# Mutating a minibinder against a YbaB/EbfC family protein

The target was a YbaB/EbfC family nucleoid-associated protein from Streptosporangiaceae.

Target sequence: MRPPAPGDDADYLADYFAEGQRIVRDLQAARAAIQQVEGQAQSKDGLVEAAADGTGGLTRLRIDPRALRLGNTALGREVTAVLRAAQEDAERQAQEIADRASSNAATLPPPLDETFVNERVEQAARNLL

Starting binder: MSSGWLSYNERNEAEIIAPLLRYLRFLDGWERMLKSKEGPSESDEEALEAIEEAKREVRDFMS

This is the structural model for those sequences.
Amino acid sequence: MRPPAPGDDADYLADYFAEGQRIVRDLQAARAAIQQVEGQAQSKDGLVEAAADGTGGLTRLRIDPRALRLGNTALGREVTAVLRAAQEDAERQAQEIADRASSNAATLPPPLDETFVNERVEQAARNLL
Amino acid sequence: MSSGWLSYNERNEAEIIAPLLRYLRFLDGWERMLKSKEGPSESDEEALEAIEEAKREVRDFMS
């Protein structure tokens, strides 16, 4: 979108304000949606399950008593792997939401060129003389 | 857990904020132009009020 000629300001701004308000609402919705993300993972045997939220916080861990047969060290590694996988799943979902919202926002016209703005301001100042 | 959680949350937040920074620059440019006009109309003054409200909304979102 090109900057307007002098005299078109109100029409140009009305269209741009509507688009700007849409973008703000979309970004607010994206932030809220990221807060609702739930990443999940489980071990191959399903005996360890975990969940993480969209900020990467761990929200749930379930260990079936049968997993204790692994012994302490192997169980610790398995739990760590499942927790990490849940975080990675949450990160993937949150990233997709942020990327989509940012891509949609890229349709905003660029800010006015600084040279153009300065020229319009300087012209107005000359008219006051 | 690792600092990675804080890291990717910060990256997603920055990605969401970037378009709003561009929007603020747009609003600033129009504000400067409208304030420079001699004898502003009612519609010019209404636009300036709308710009101030939009800037407030964006800053509230980013805070």
């Amino acid at each position: 979108m090109r900057p307007p000629a002098p005299g078109d300001d109100a029409d140009y701004l009305a269209d741009y304000f509507a688009e700007g308000q849409r973008i703000v609402r979309d970004l607010q919705a994206a932030r809220a949606a990221i807060q609702q993300v739930e990443g999940q993972a489980q071990s191959k045997d399903g005996l360890v399950e975990a969940a993480a939220d969209g900020t990467g916080g761990l929200t749930r861990l379930r260990i079936d008593p049968r997993a204790l047969r692994l012994g302490n060290t192997a169980l610790g590694r398995e739990v760590t792997a499942v927790l990490r996988a849940a975080q990675e799943d949450a990160e993937r979902q949150a990233q997709e939401i942020a990327d989509r919202a940012s891509s949609n926002a890229a349709t905003l016209p660029p800010p006015l060129d600084e040279t153009f703005v300065n020229e319009r301001v300087e012209q107005a100042a000359r008219n006051l003389l | 857990m690792s600092s990675g959680w804080l890291s990717y949350n910060e990256r997603n937040e920055a990605e969401i904020i970037a378009p709003l920074l561009r929007y603020l620059r747009f609003l600033d440019g129009w504000e400067r132009m409208l304030k420079s006009k001699e004898g502003p109309s009612e519609s010019d003054e209404e636009a300036l009020e709308a710009i101030e409200e939009a800037k407030r909304e964006v800053r509230d979102f980013m805070s």

All structures and binding outcomes described here were computed, and none was measured.

## Mutant 1: N12→I

N12, in the binder's first helix, rested against target A98. Isoleucine left predicted binding about the same, so the starting design remained the current lead. The new side chain kept A98 and also reached target Q95, but a little more nonpolar surface here apparently offered no net advantage.

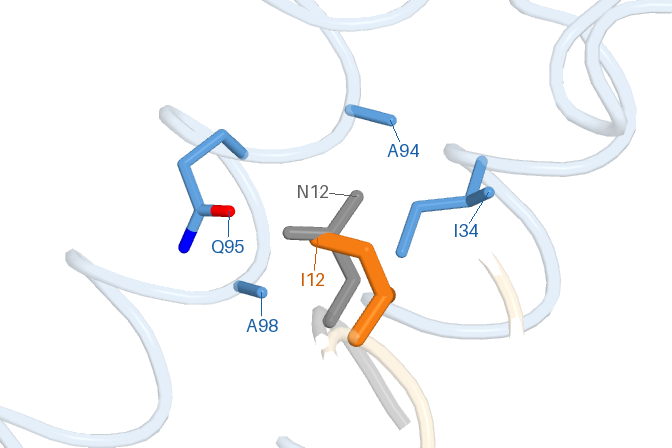
N12→I beside target Q95 and A98, with the old side chain in gray, the new one in orange and target residues in blue. Here and below, any dashes link polar atoms that lie close in one sampled model; only those that persist from model to model count as bonds in the text.

## Mutant 2: Y23→T

Further along helix 1, binder Y23 lay across target Y16, G20 and V24. Threonine brought a large predicted loss, and the binder could no longer be placed reliably. A glycine leaves a hollow in a helix surface, and threonine was probably too short to cover the one at target G20.

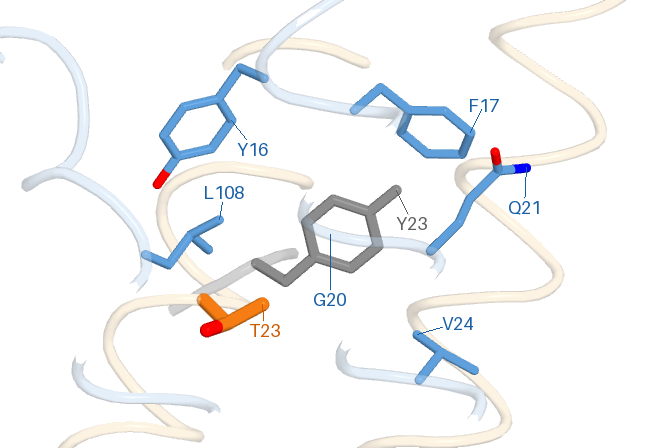
Y23→T opposite target Y16, G20 and V24.

## Mutant 3: Y8→L

Y8, in the binder's N-terminal loop, leaned on target E91. With leucine the prediction hardly moved, and the mutation was not kept. L8 found no lasting partner, which suggested that the tyrosine's contact with E91 had been worth little.

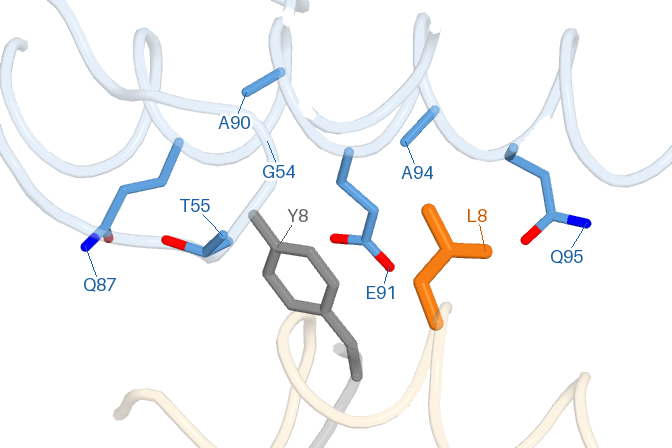
Y8→L near target Q87, E91 and Q95.

## Mutant 4: M1→T/F61→N

Binder M1 only grazed target R84 and Q87, whereas F61, near the end of helix 2, sat against target L27, Q28 and R31. The pair was predicted to bind worse. T1 still brushed Q87, while N61 kept a backbone hydrogen bond to R31 and added a bond to Q28. Losing the ring's packing seemed the likelier cause, although neither mutation was tested alone.

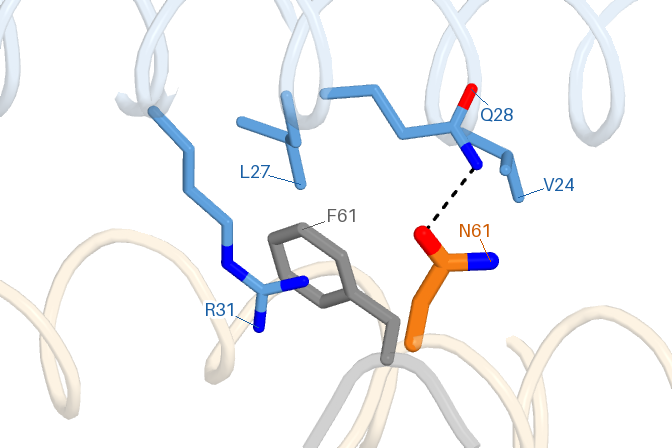
F61→N beside target L27, Q28 and R31.

## Mutant 5: P19→G/E57→L

P19 in binder helix 1 touched target L27 and A105, and E57 in helix 2 touched target V24. Predicted binding fell sharply, and no dependable model of the complex emerged. Glycine may have removed useful packing and loosened the helix, or leucine may have suited the polar neighbours of V24 poorly. The two effects could not be separated.

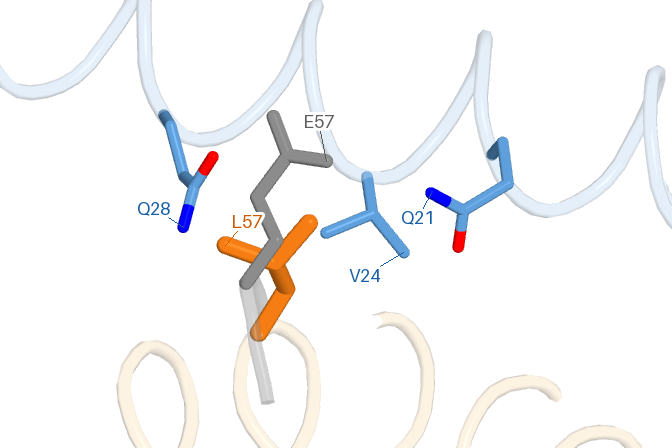
E57→L near target Q21, V24 and Q28.

## Mutant 6: M1→S/W5→H

In the binder's N-terminal loop, M1 skimmed target R84 and Q87, while W5 lay against target G56 and Q87 and hydrogen-bonded to the latter. The outcome was essentially neutral in the prediction, and the current lead stood. Neither new residue held a steady contact, so the tryptophan's interactions were probably dispensable despite its size.

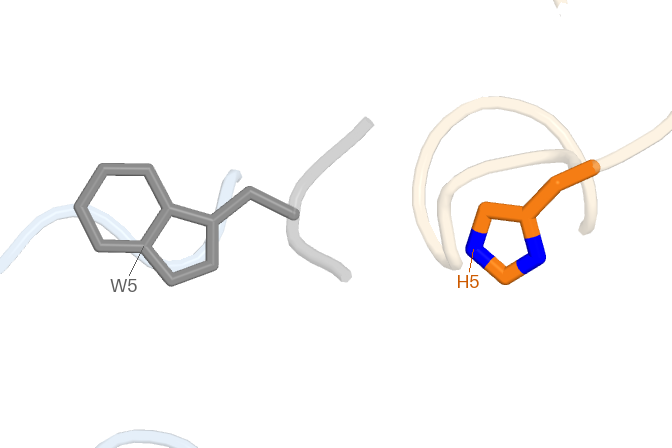
W5→H, with the old binder laid onto the new pose and no target residue close enough to draw.

## Mutant 7: I51→Y

I51, in binder helix 2, made only glancing contact with target F17. Tyrosine gave a predicted loss. It did settle against F17, but binder F26, S36 and E38 lost their respective contacts with target P111, V121 and L128. The closer local fit may have come at the expense of seating elsewhere.

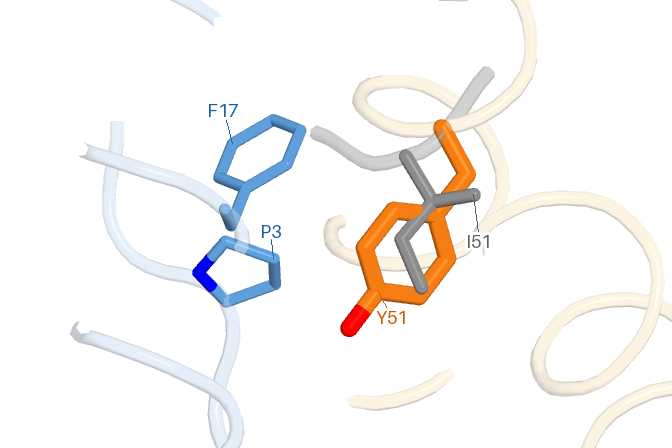
I51→Y with target P3 and F17.

## Mutant 8: F26→L

Binder F26, in helix 1, nestled among target Y12, L13, Y16 and P111. The leucine mutant was predicted to bind worse. L26 retained only a faint touch on Y16, and binder Y23 came away from target V24. Hydrophobicity alone was evidently insufficient, perhaps because the branched side chain lacked the reach to engage Y16 properly.

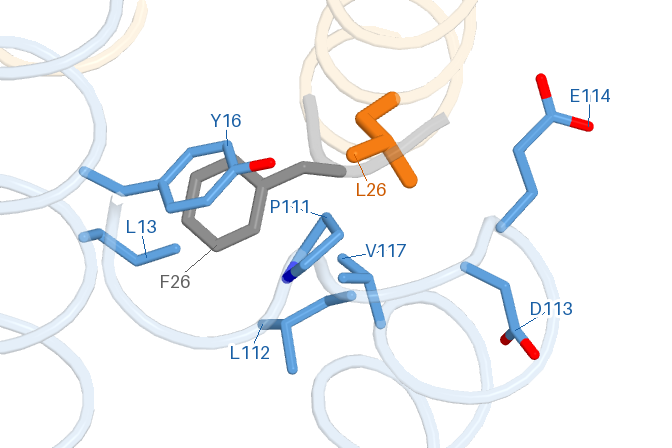
F26→L among target L13, Y16 and P111.

## Mutant 9: Y8→V/Y23→N

Two binder tyrosines changed together: Y8 in the loop, beside target E91, and Y23 in helix 1, over target Y16, G20 and V24. The result was a large predicted loss, with no trustworthy pose to inspect. Mutants 2 and 3 pointed to position 23, where another small polar residue had replaced the ring, though a contribution from V8 could not be excluded.

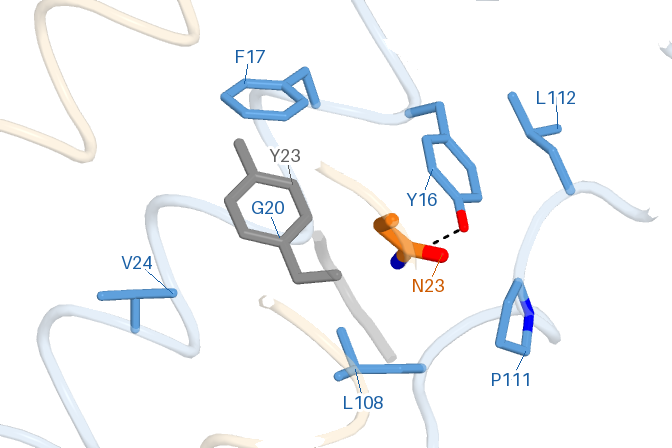
Y23→N facing target Y16, G20 and V24.

## Mutant 10: L20→F

L20, in binder helix 1, met target L27 in a simple aliphatic contact. With phenylalanine the binder was predicted to bind far worse. Its placement became uncertain, so no contacts could explain the loss. Plausibly, a space that fitted leucine could not take a wider, rigid ring.

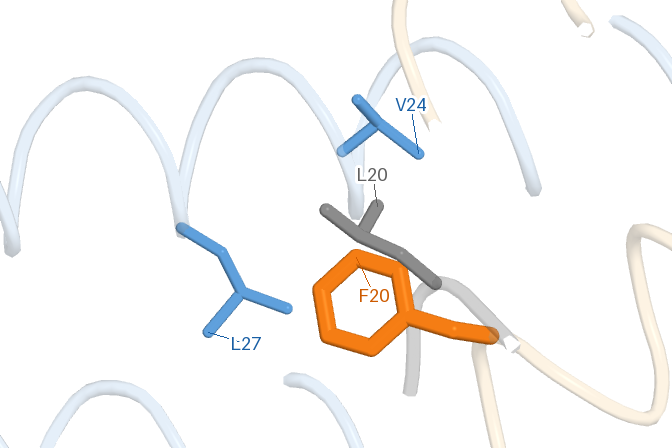
L20→F next to target V24 and L27.

## Mutant 11: I51→L/F61→Y

Both mutations fell in binder helix 2, where I51 brushed target F17 and F61 covered target L27, Q28 and R31. Together they produced a predicted loss. L51 engaged F17 more fully, and Y61 preserved the phenylalanine's contacts while adding a hydrogen bond to the backbone of target L27. These contacts did not explain the result, although the cost of stripping water from the hydroxyl was one possibility.

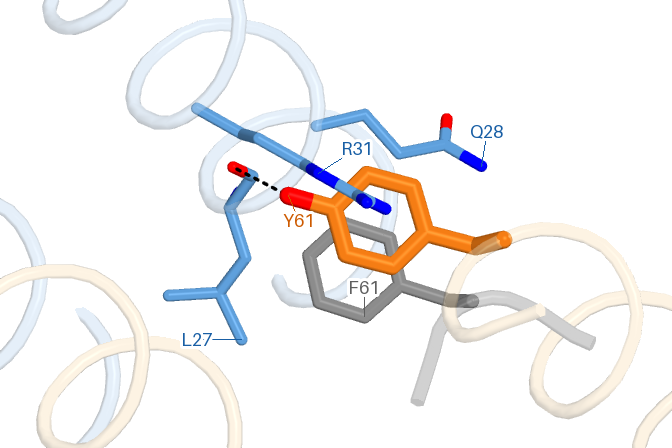
F61→Y against target L27, Q28 and R31.

## Mutant 12: F26→Q

Glutamine replaced the binder's helix 1 ring that contacted target Y12, L13, Y16 and P111. Predicted binding held about level, and the current lead kept F26. Q26 stayed against Y16 and P111 and formed a hydrogen bond to Y16. Set beside the leucine result, this suggested that engaging Y16 mattered more than being hydrophobic, with the polar bond perhaps compensating for lost packing.

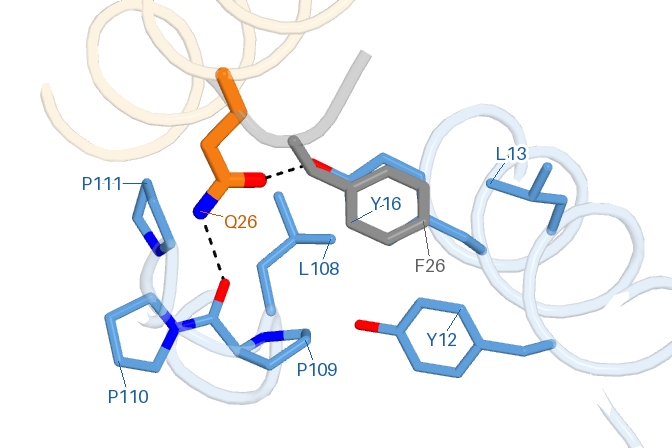
F26→Q among target Y12, L13, Y16 and P111.

## Mutant 13: E57→F

E57, in binder helix 2, lay alongside target V24. A large predicted loss followed its replacement by phenylalanine. The ring touched target Q21 as well as V24, while binder F26 lost target L13 and binder S36 lost target V121. Both mutants with a hydrophobic residue at 57 had now fared badly, hinting that this largely polar edge of the target favored a charged or polar partner.

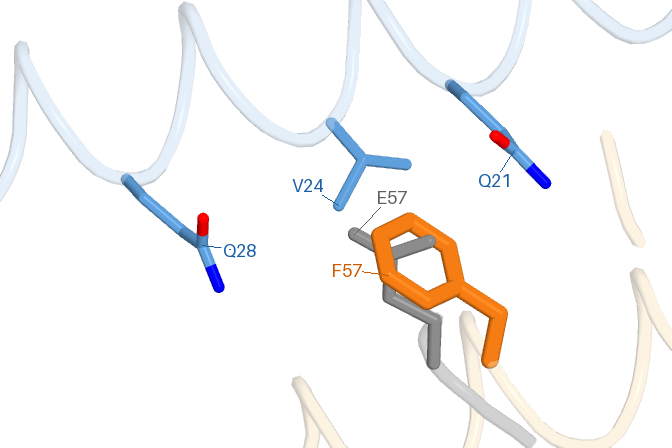
E57→F beside target Q21, V24 and Q28.

## Mutant 14: V58→M/F61→S

In binder helix 2, V58 just reached target V24, and F61 rested on target L27, Q28 and R31. This mutant was predicted to bind worse. The binder shifted, with M58 contacting target G20 and V24 and S61 only skimming V24 and Q28. As in mutant 4, removal of the ring was a reasonable suspect, though it was not isolated.

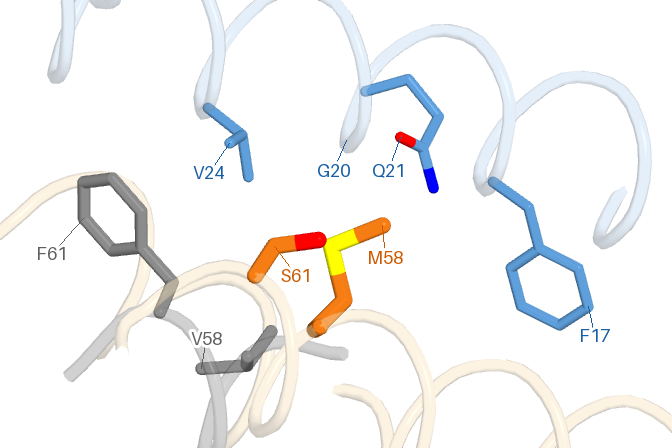
V58→M/F61→S near target G20 and V24, with the old binder laid onto the new pose.

## Mutant 15: Y23→F

This mutation removed the hydroxyl from binder Y23, the helix 1 residue over target Y16, G20 and V24. It yielded a predicted gain and became the current lead. The pose changed, placing F23 against target F17, G20, Q21 and V24 and bringing binder V58 onto V24. Without a hydroxyl to accommodate, the ring could probably settle better over the glycine while keeping the breadth that threonine and asparagine lacked.

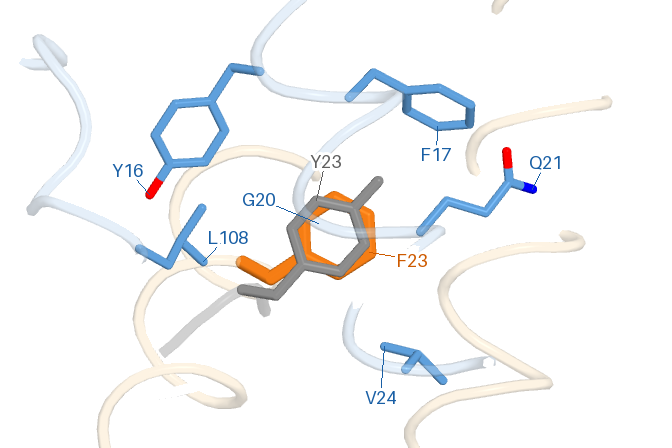
Y23→F over target F17, G20, Q21 and V24.

## Mutant 16: Y8→F/N9→P

In the current lead, now carrying F23, the binder's loop residue Y8 lightly touched target Q95, and N9 had no consistent partner. The double mutant was predicted to bind better and took over as the current lead.

The binder moved again. F8 tucked among target L27, A30, R31, I34 and A98, while binder W5 gave up R31 and I34. P9 met target Q95 and A98, and binder N12 gained hydrogen bonds to target Q95 and S102. Phenylalanine probably suited this mostly nonpolar patch, and proline may have stiffened the loop, but the gain could be assigned only to the pair.

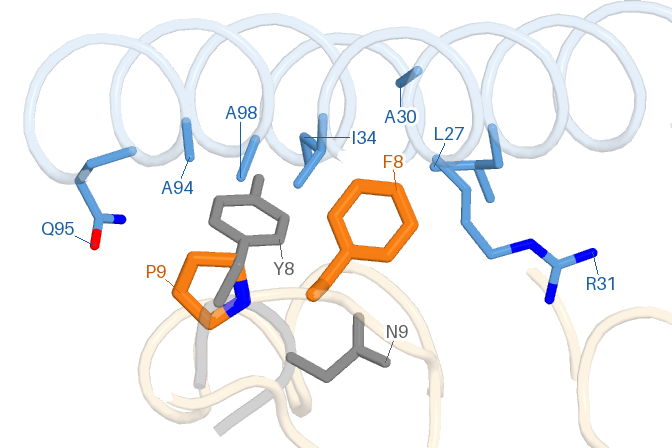
Y8→F/N9→P with target L27, A30, R31, I34, Q95 and A98, the old binder laid onto the new pose.

## Mutant 17: E15→Q/V58→I

Binder E15, in helix 1, touched and hydrogen-bonded to target S102, while V58 in helix 2 was in marginal contact with target V24. The combination gave a predicted loss and was dropped. Q15 hydrogen-bonded to target Q95 and D99 instead, and I58 pressed against V24. In the altered pose, binder F8 left target A30, R31 and I34 for G54, G56 and E91. That displacement may have outweighed the new bonds, whichever mutation caused it.

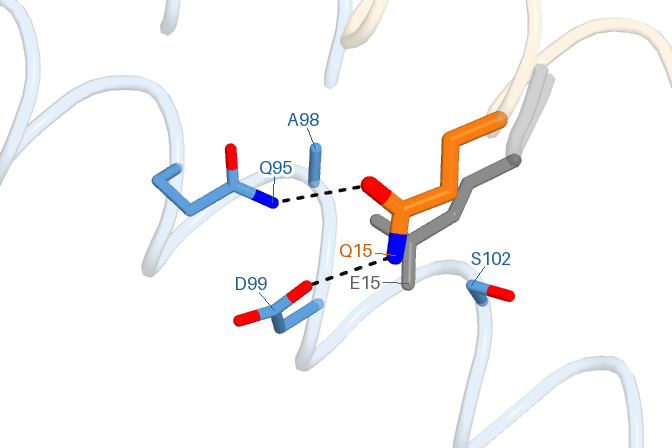
E15→Q near target Q95, A98, D99 and S102, with the old binder laid onto the new pose.

## The final design and what the target favors

The best design was mutant 16, carrying Y8→F/N9→P/Y23→F. It was predicted to bind far better than the starting binder, and its interface was modelled with confidence.

Final sequence: MSSGWLSFPERNEAEIIAPLLRFLRFLDGWERMLKSKEGPSESDEEALEAIEEAKREVRDFMS

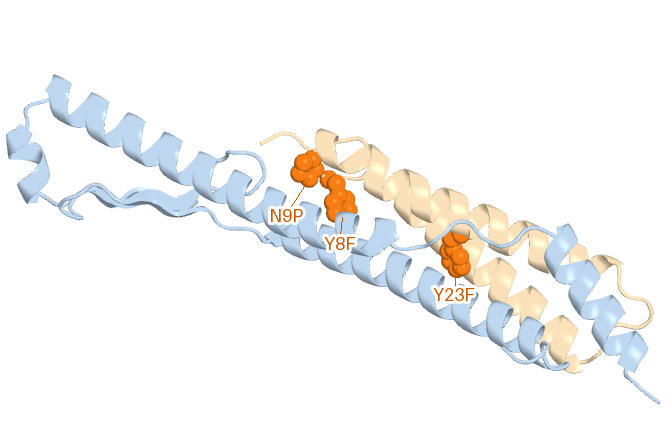
The final complex, with the target in pale blue, the binder in pale orange and side chains that differ from the start as orange spheres.

The predictions favored a row of hydrophobic side chains along the target helix running from Y12 to Q35. Binder F23 covered target G20, F61 lay against target L27, Q28 and R31, and F8, introduced with P9, occupied the patch around target A30 and I34. Position 26 seemed to need a side chain able to engage target Y16, which phenylalanine and glutamine both did.

Polar residues bordered this core in the final model. Binder N12 and E15 hydrogen-bonded to the target's Q95–S102 stretch, binder E57 formed a salt bridge with target R25, and binder R32, never mutated, paired with target E114.

The predictions argued against small polar residues at binder position 23, leucine at 26, phenylalanine at 20 or 57, and tyrosine at 51. They also favored keeping E15, P19, V58 and F61, though that evidence came only from paired mutations. Added local contact often accompanied a predicted loss, so the preferred binder kept its rings on the target's nonpolar patches and its edges polar, without extra bulk in between.